# Nanobody substitutions at an interface with PrtN

The target was the pyocin activator protein PrtN from Morganellaceae.

Target sequence: MIKTKNEPHILPAVKPYSQQLYDLYQVAQFLKENGDSPTDILEKMRNKHYPTPNSLIKGGERYKQAPWTLEEVVDLLDIQALNHDIEYLNKLSNRKK

Starting nanobody, numbered sequentially along the chain: EVQLVESGGGVVQPGGSLRLSCAASGFTLSSYSMYWYRQAAGIERELIAAIYITGLIEYVDSVKGRFTISRDNSENTMYLQMNSLRAEDTGLYYCARQDSLYGPVQNGKLLLSWGQGTLVTVSS

Folding the sequences together gives this model.
């Protein structure tokens, strides 16, 4: 594996919820590379009714029904924030749904 | 051995339809992010559609509403249904598998395994 300065890599997503979060990142990255702004991405995530990062990370009924926020889109595309959440979700055991 | 074999290309009139297939062997298709790319003559390969591990799907704007990606896990095959075809859709169509969840993320470049491609020609 070749690493370069300031070239982050994404941690392996090895649990169901971290895999869902990684797939949301891949969707957001796809849209960004095809010219969508963060606001465009937000609208598309809402229209497709994708689960929000908070619903995956925090659980609870209030997060299941909350709409996507712009902060969630921005944080999803921030590799350091994404990796923190992937690592957290990989370490969770017995997570209830 | 990982193999991806595209089929279903051909010659079609504008407004017509084609269904492409990507038969996968050597791995379980639903365990990987999978992509369709196309390449017109003289142009770099262009990502056009994705289906991710958990089933989320994305398309580039130029094909959205006309193309539908899907997979059949019992046949280990991915499909691209192409409707309302236009001359600009002409090109070689490739399926691709994402080989790694991590590595360089610069410019969103992915490590991919490719098929050989199937030719789609849209002409009147």
């Amino acid at each position: 594996m070749i690493k370069t300065k300031n070239e982050p890599h994404i941690l392996p997503a090895v649990k169901p919820y971290s895999q869902q979060l990684y797939d949301l990142y891949q969707v957001a990255q796809f849209l960004k590379e095809n010219g969508d702004s963060p606001t465009d991405i937000l609208e598309k995530m809402r229209n497709k009714h994708y689960p929000t990062p908070n619903s995956l990370i925090k659980g609870g009924e209030r997060y299941k029904q909350a709409p996507w926020t712009l902060e969630e889109v921005v944080d999803l595309l921030d590799i350091q924030a994404l990796n923190h959440d992937i690592e957290y979700l990989n370490k969770l055991s017995n997570r209830k749904k | 051995e990982v193999q991806l074999v595209e089929s279903g290309g051909g010659v079609v009139q504008p407004g017509g339809s084609l269904r492409l297939s990507c038969a996968a062997s050597g791995f379980t298709l639903s365990s990987y992010s999978m992509y369709w790319y196309r390449q017109a003559a003289g142009i770099e390969r262009e990502l056009i559609a994705a289906i991710y591990i958990t089933g989320l799907i994305e398309y580039v704007d130029s094909v959205k509403g006309r193309f539908t990606i899907s997979r059949d896990n019992s046949e280990n095959t991915m499909y691209l249904q192409m409707n309302s075809l236009r001359a600009e859709d002409t090109g070689l169509y490739y399926c691709a598998r994402q080989d790694s969840l991590y590595g360089p993320v610069q410019n969103g470049k992915l490590l991919l395994s490719w098929g050989q491609g199937t030719l789609v020609t849209v002409s009147s």

All structures and binding effects described here were predicted by computation, and none was measured.

## 1. Ala50 to Val and Leu56 to Ile

Changing Ala50 to Val and Leu56 to Ile, both in CDR2, was predicted to diminish binding. In the starting design, Ala50 lay against target Phe30, and Leu56 against target Asp23, Leu24, Val27 and Tyr50. The candidate could not be placed reliably on PrtN. Branching near the backbone may have fitted poorly at either site, and the starting design remained the current lead.

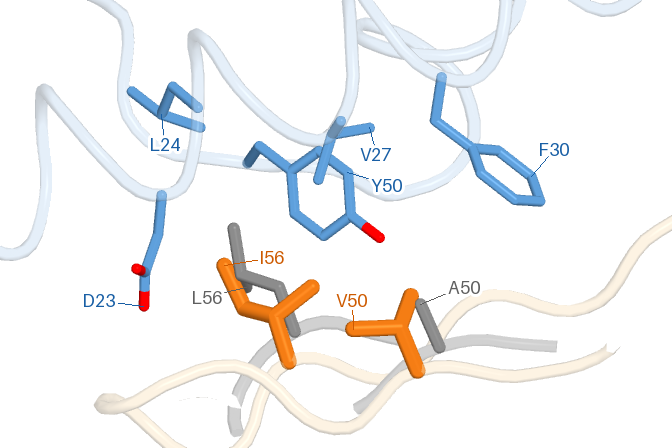
Ala50 to Val and Leu56 to Ile, with old side chains in gray, new ones in orange, and target Asp23, Leu24, Val27, Phe30 and Tyr50 in blue. Here and below, any dashes link polar atoms that lie close in one sampled model; the text follows the consensus of the predictions, so the two can differ.

## 2. Leu56 to Arg and Glu58 to Arg

With Leu56 and Glu58 of CDR2 both changed to Arg, predicted binding was far weaker. Glu58 had rested on target Val27, Phe30 and Leu31 and formed a salt bridge with Lys48. No dependable model of the new complex emerged, but added positive charges plausibly suited neither this largely nonpolar surface nor the nearby lysine.

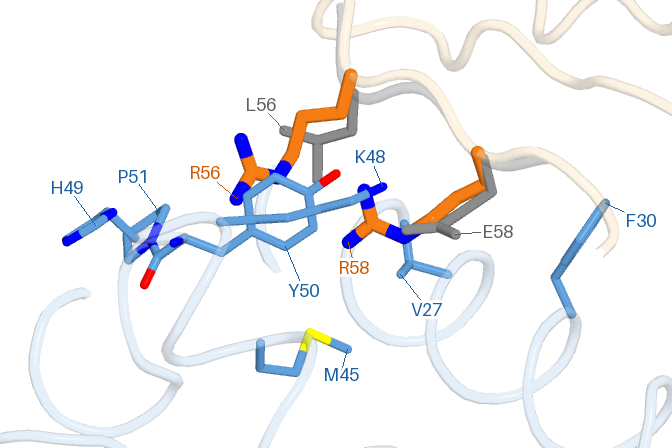
Leu56 to Arg and Glu58 to Arg, overlaid on the earlier pose near target Val27, Phe30, Lys48 and Tyr50.

## 3. Tyr52 to Phe and Glu58 to Arg

The candidate combining Tyr52 to Phe with Glu58 to Arg was expected to be a weaker binder. Tyr52, in CDR2, had contacted target Asp23, Gln26 and Val27 and hydrogen-bonded to the Gln26 backbone. Phenylalanine lacks the hydroxyl for such a bond, and arginine might have repelled target Lys48. Both explanations stayed tentative because the binding geometry was uncertain.

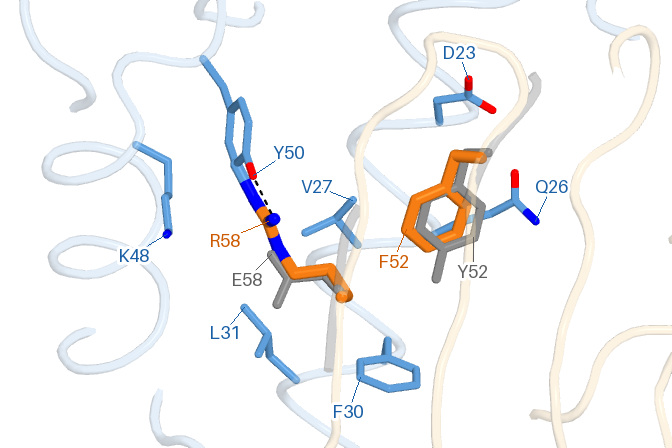
Tyr52 to Phe and Glu58 to Arg beside target Asp23, Gln26, Val27, Phe30 and Lys48.

## 4. Leu110 to Arg

Leu110 to Arg, in CDR3, was predicted to boost binding. The leucine had no lasting contact with PrtN, whereas arginine formed a salt bridge with Glu33 on a target helix, apparently putting an idle position to use. Binder Val105 also gained contact with target Gln29, while the binder's Ile57 backbone lost a hydrogen bond to target Lys48. This candidate became the current lead.

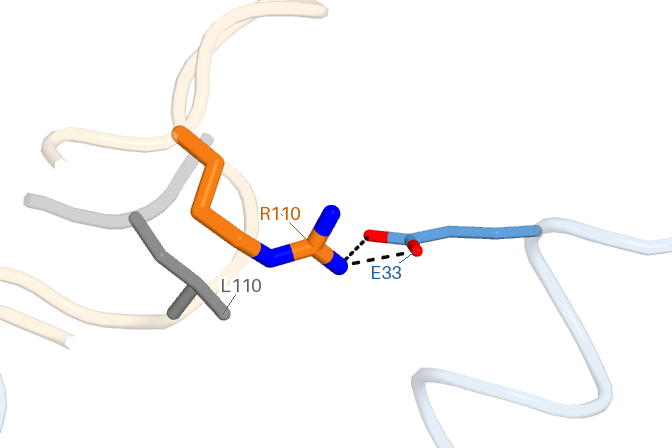
Leu110 to Arg with target Glu33.

## 5. Asn107 to Ser

Predicted binding was stronger after Asn107 to Ser in CDR3, and the substitution was kept. Asparagine had not engaged the target consistently, but the serine backbone hydrogen-bonded to target Glu33. The backbone of binder Gly103 also gained a bond to target Tyr22. Since these were main-chain bonds, the smaller side chain may have helped by letting the loop settle against PrtN.

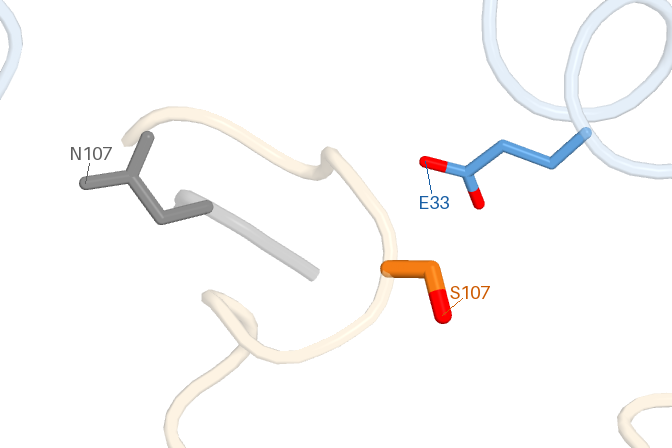
Asn107 to Ser near target Glu33, with the old binder superimposed on the new pose.

## 6. Arg110 to Tyr

Arg110 to Tyr was predicted to be harmful. The salt bridge with target Glu33 disappeared, and the neutral ring found no stable partner. Bulk alone did not seem to replace a charge that could reach the carboxylate, so Arg110 was retained.

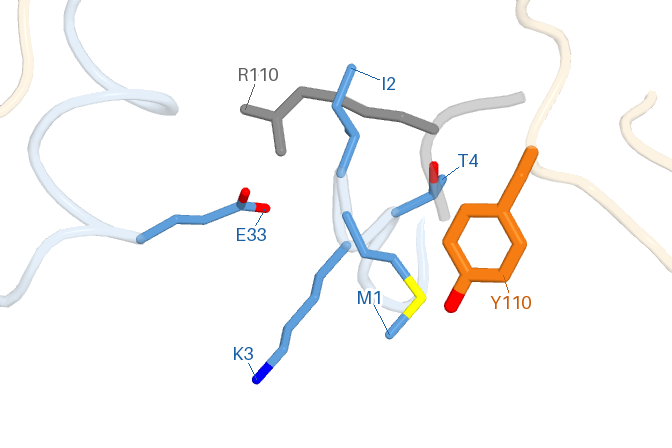
Arg110 to Tyr with target Glu33 and the target's N-terminal residues Met1 to Thr4.

## 7. Leu56 to Val

On its own, Leu56 to Val was predicted to diminish binding greatly. Leucine had spanned target Asp23, Leu24, Val27 and Tyr50, while the valine candidate had no trustworthy bound arrangement. The shorter, beta-branched side chain probably could not fill this site between a target helix and loop.

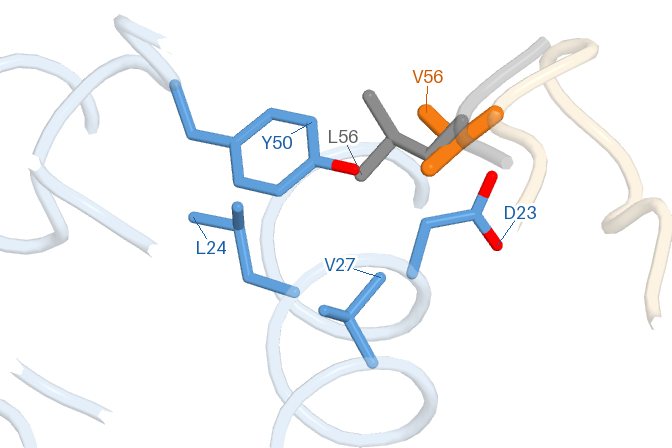
Leu56 to Val among target Asp23, Leu24, Val27 and Tyr50.

## 8. Tyr102 to Gly

Tyr102 to Gly, in CDR3, left predicted binding about the same. Tyrosine had leaned on target Pro12, Ala13 and Tyr22 and hydrogen-bonded to the Ala13 backbone, whereas glycine only grazed Ile10, Leu11, Pro12 and Tyr22. Binder Gly103 also lost its bond to target Tyr22, and binder Arg110 its salt bridge. The contacts did not explain why these losses were tolerated. The current lead kept Tyr102.

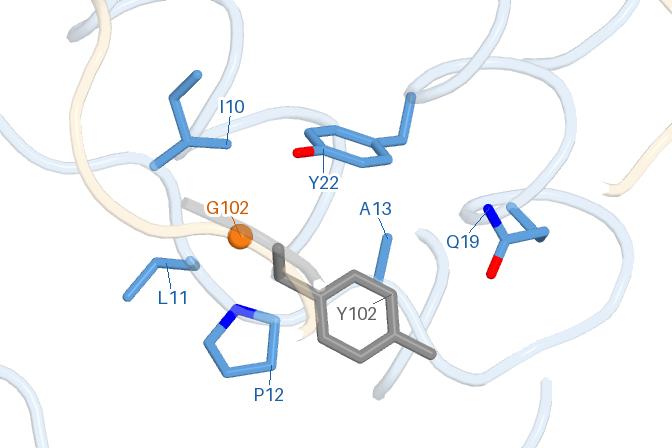
Tyr102 to Gly beside target Ile10, Leu11, Pro12, Ala13 and Tyr22.

## 9. Thr54 to Gln and Val105 to Leu

Thr54 to Gln in CDR2, together with Val105 to Leu in CDR3, was expected to give a much weaker binder. Gln54 preserved the packing against target Gln19, Gln20 and Asp23 and the backbone bond to Asp23, but exchanged threonine's side-chain bond to Asp23 for one to Gln19. Val105 had touched target Tyr25, Gln26 and Gln29, whereas leucine met only Tyr25. Either longer side chain may have been a poor fit against the helix, and neither was kept.

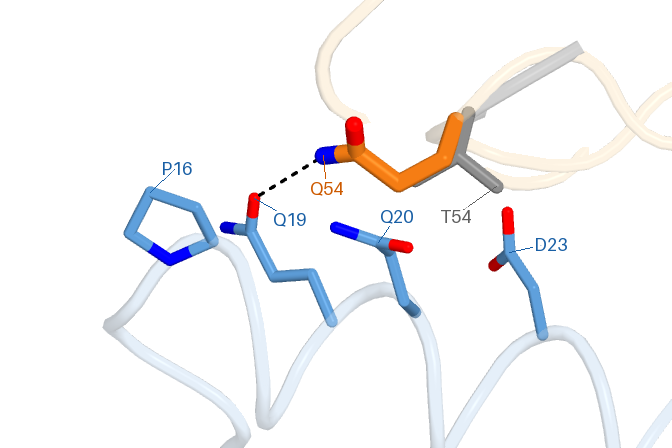
Thr54 to Gln with target Pro16, Gln19, Gln20 and Asp23.

## 10. Ser33 to Pro and Leu56 to Tyr

The pairing of Ser33 to Pro in CDR1 with Leu56 to Tyr was predicted to be helpful. Proline gave up serine's hydrogen bond to target Gln26 and only brushed that residue. Tyr56 kept leucine's partners, extended to target Pro51 and hydrogen-bonded to target Gln20. Elsewhere, binder Pro104 gained contact with target Ile79, and binder Gln98 lost its bond to target Tyr22. The larger ring with its polar tip was a plausible source of the gain, although it was not tested alone. Both substitutions entered the current lead.

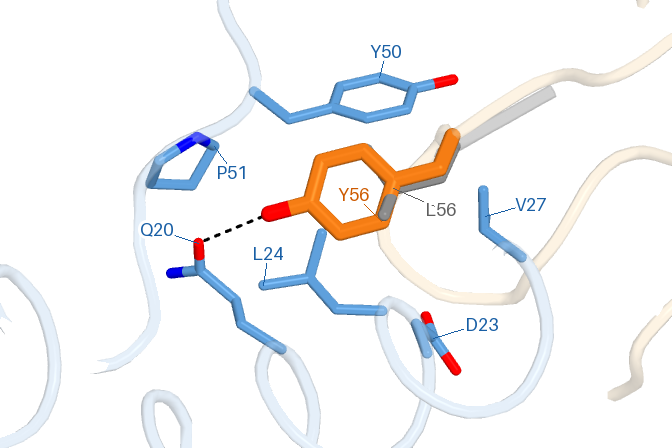
Leu56 to Tyr among target Gln20, Asp23, Leu24, Val27, Tyr50 and Pro51.

## 11. Tyr35 to Asp and Tyr102 to Arg

Predicted binding was much weaker with Tyr35 to Asp in CDR1 and Tyr102 to Arg. Asp35 lost the tyrosine's light contact with target Gln26, and Arg102 left target Pro12 to skim Ile10. Binder Gly103, Pro104 and Val105 also lost interactions with target Tyr22, Ile79 and Tyr25, respectively. Because glycine had been tolerated at position 102, the penalty more likely came from introducing arginine or altering position 35 than from removing the Tyr102 ring.

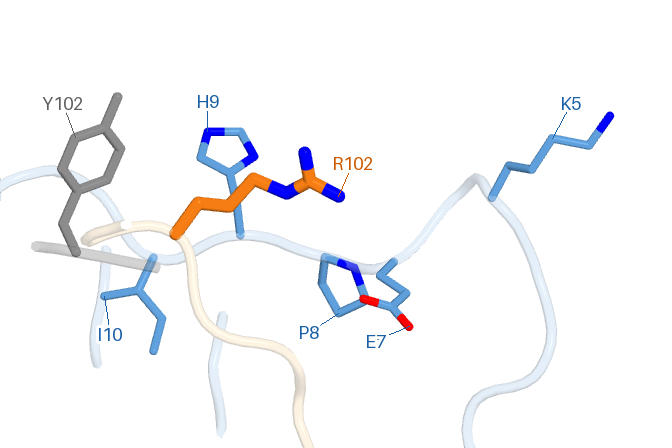
Tyr102 to Arg near target Lys5, Glu7, Pro8, His9 and Ile10, with the old binder superimposed on the new pose.

## 12. Ile53 to Pro and Gln98 to Asn

Ile53 to Pro in CDR2 and Gln98 to Asn in CDR3 were together predicted to diminish binding sharply. Ile53 had rested against target Gln19 and hydrogen-bonded through its backbone to Asp23. Proline, which has no amide hydrogen to donate, made only marginal contact with them. The shorter Asn98 likewise lost glutamine's bond to target Gln26. Either change could have accounted for the decline.

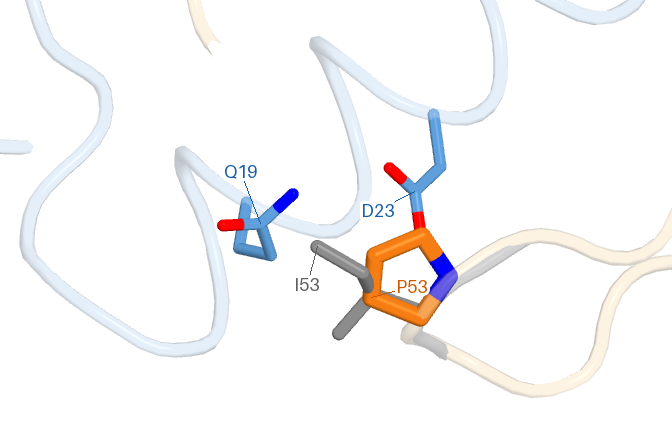
Ile53 to Pro beside target Gln19 and Asp23.

## 13. Ile53 to Thr

Ile53 to Thr was predicted to be very harmful. Threonine kept the backbone bond to target Asp23 and added a side-chain bond to it, but lost the packing against Gln19. Binder Thr54 also lost contact with target Gln19, Tyr56 its bond to target Gln20, and Pro104 its contact with target Ile79. The extra hydrogen bond apparently could not compensate for looser packing.

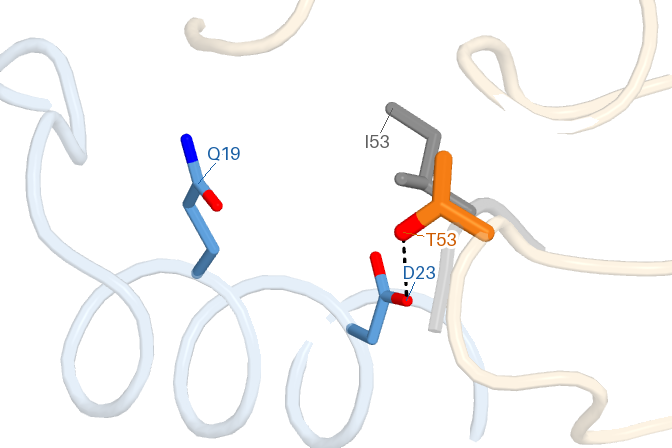
Ile53 to Thr with target Gln19 and Asp23.

## 14. Ile53 to Leu and Tyr56 to Val

The candidate carrying Ile53 to Leu and Tyr56 to Val was expected to be a far weaker binder. Leu53 held the backbone bond to target Asp23 but no longer met Gln19. Val56 reached only target Val27 and Tyr50, forfeiting the Gln20 bond and the contacts with Asp23, Leu24 and Pro51. The effects could not be separated, though both resembled earlier losses at these positions. Ile53 and Tyr56 stayed in the current lead.

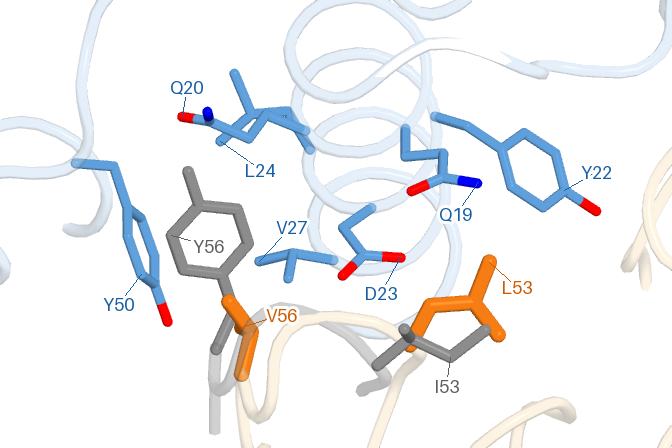
Ile53 to Leu and Tyr56 to Val with target Gln19, Gln20, Asp23, Leu24, Val27 and Tyr50.

## 15. Ile57 to Thr and Arg110 to Lys

After Ile57 to Thr in CDR2 and Arg110 to Lys, predicted binding was weaker. Thr57 preserved the backbone bonds to target Lys48 and Tyr50. Lys110, despite its charge, did not sustain the salt bridge to target Glu33, perhaps because it lacked arginine's reach and broad guanidinium group. A salt bridge between binder Asp61 and target Lys44 was among the other losses. Neither substitution was carried forward.

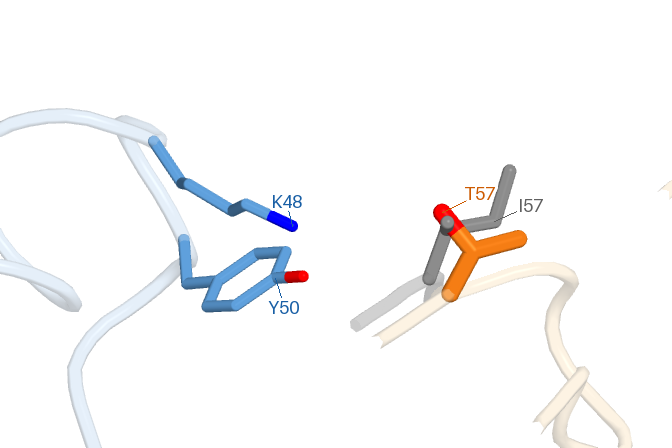
Ile57 to Thr beside target Lys48 and Tyr50.

## 16. Ile57 to Tyr and Glu58 to Gln

Ile57 to Tyr combined with Glu58 to Gln was predicted to boost binding, and both were kept. Tyr57 made the same backbone bonds to target Lys48 and Tyr50. Gln58 still lay across target Val27, Phe30 and Leu31, without the salt bridge to Lys48. Binder Tyr56 lost contact with target Val27, and binder Lys64 was no longer close to target Lys44. Relief of that like-charge pairing may have helped, but the contacts did not clearly explain the gain.

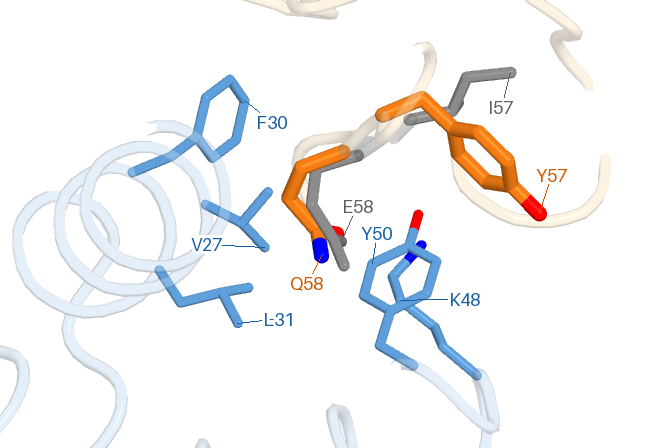
Ile57 to Tyr and Glu58 to Gln with target Val27, Phe30, Leu31, Lys48 and Tyr50.

## The final design and what the predictions favored

Candidate 16 was the best overall, with far stronger predicted binding than the starting design. It differed from that design by Pro33, Tyr56, Tyr57, Gln58, Ser107 and Arg110.

Final sequence: EVQLVESGGGVVQPGGSLRLSCAASGFTLSSYPMYWYRQAAGIERELIAAIYITGYYQYVDSVKGRFTISRDNSENTMYLQMNSLRAEDTGLYYCARQDSLYGPVQSGKRLLSWGQGTLVTVSS

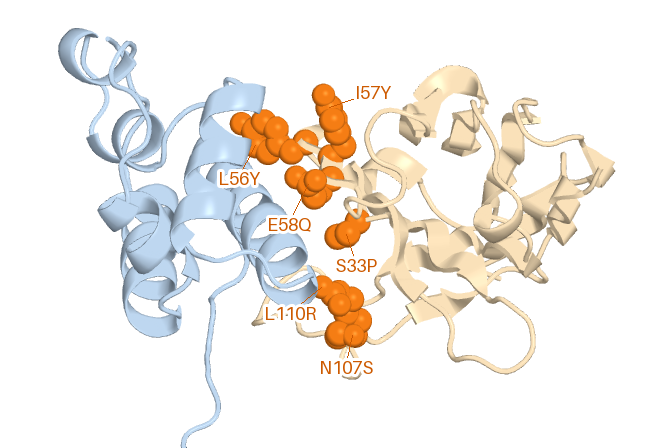
The final complex, with the target in pale blue, the binder in pale orange and side chains that differ from the start as orange spheres.

The predictions favored a CDR2 fitted closely to the target's helical surface from Gln19 to Leu31. This meant isoleucine at binder position 53 for packing, threonine at 54 for bonding to target Asp23, and tyrosines at 52 and 56 for broad contact and hydrogen bonding. Position 57 bonded through its backbone, while position 58 could do without a negative charge when glutamine, alongside Tyr57, preserved the packing. Binder Leu47, Ala50 and Val60 supplied nonpolar cover for target Phe30.

In CDR3, the models favored Gln98 bonded to target Gln26, a compact Val105 against target Tyr25 and Gln29, and a small Ser107 and a long, cationic Arg110 facing target Glu33. Gly103 and Pro104 met the target loop around Ile10, whereas the Tyr102 ring appeared dispensable.

The clearest substitutions to avoid, each predicted to weaken binding on its own, were valine at 56, threonine at 53 and tyrosine at 110. Paired substitutions gave less direct evidence against arginine at 56 or 58, proline or leucine at 53, lysine at 110, longer side chains at 54 or 105, and new charges at 35 or 102.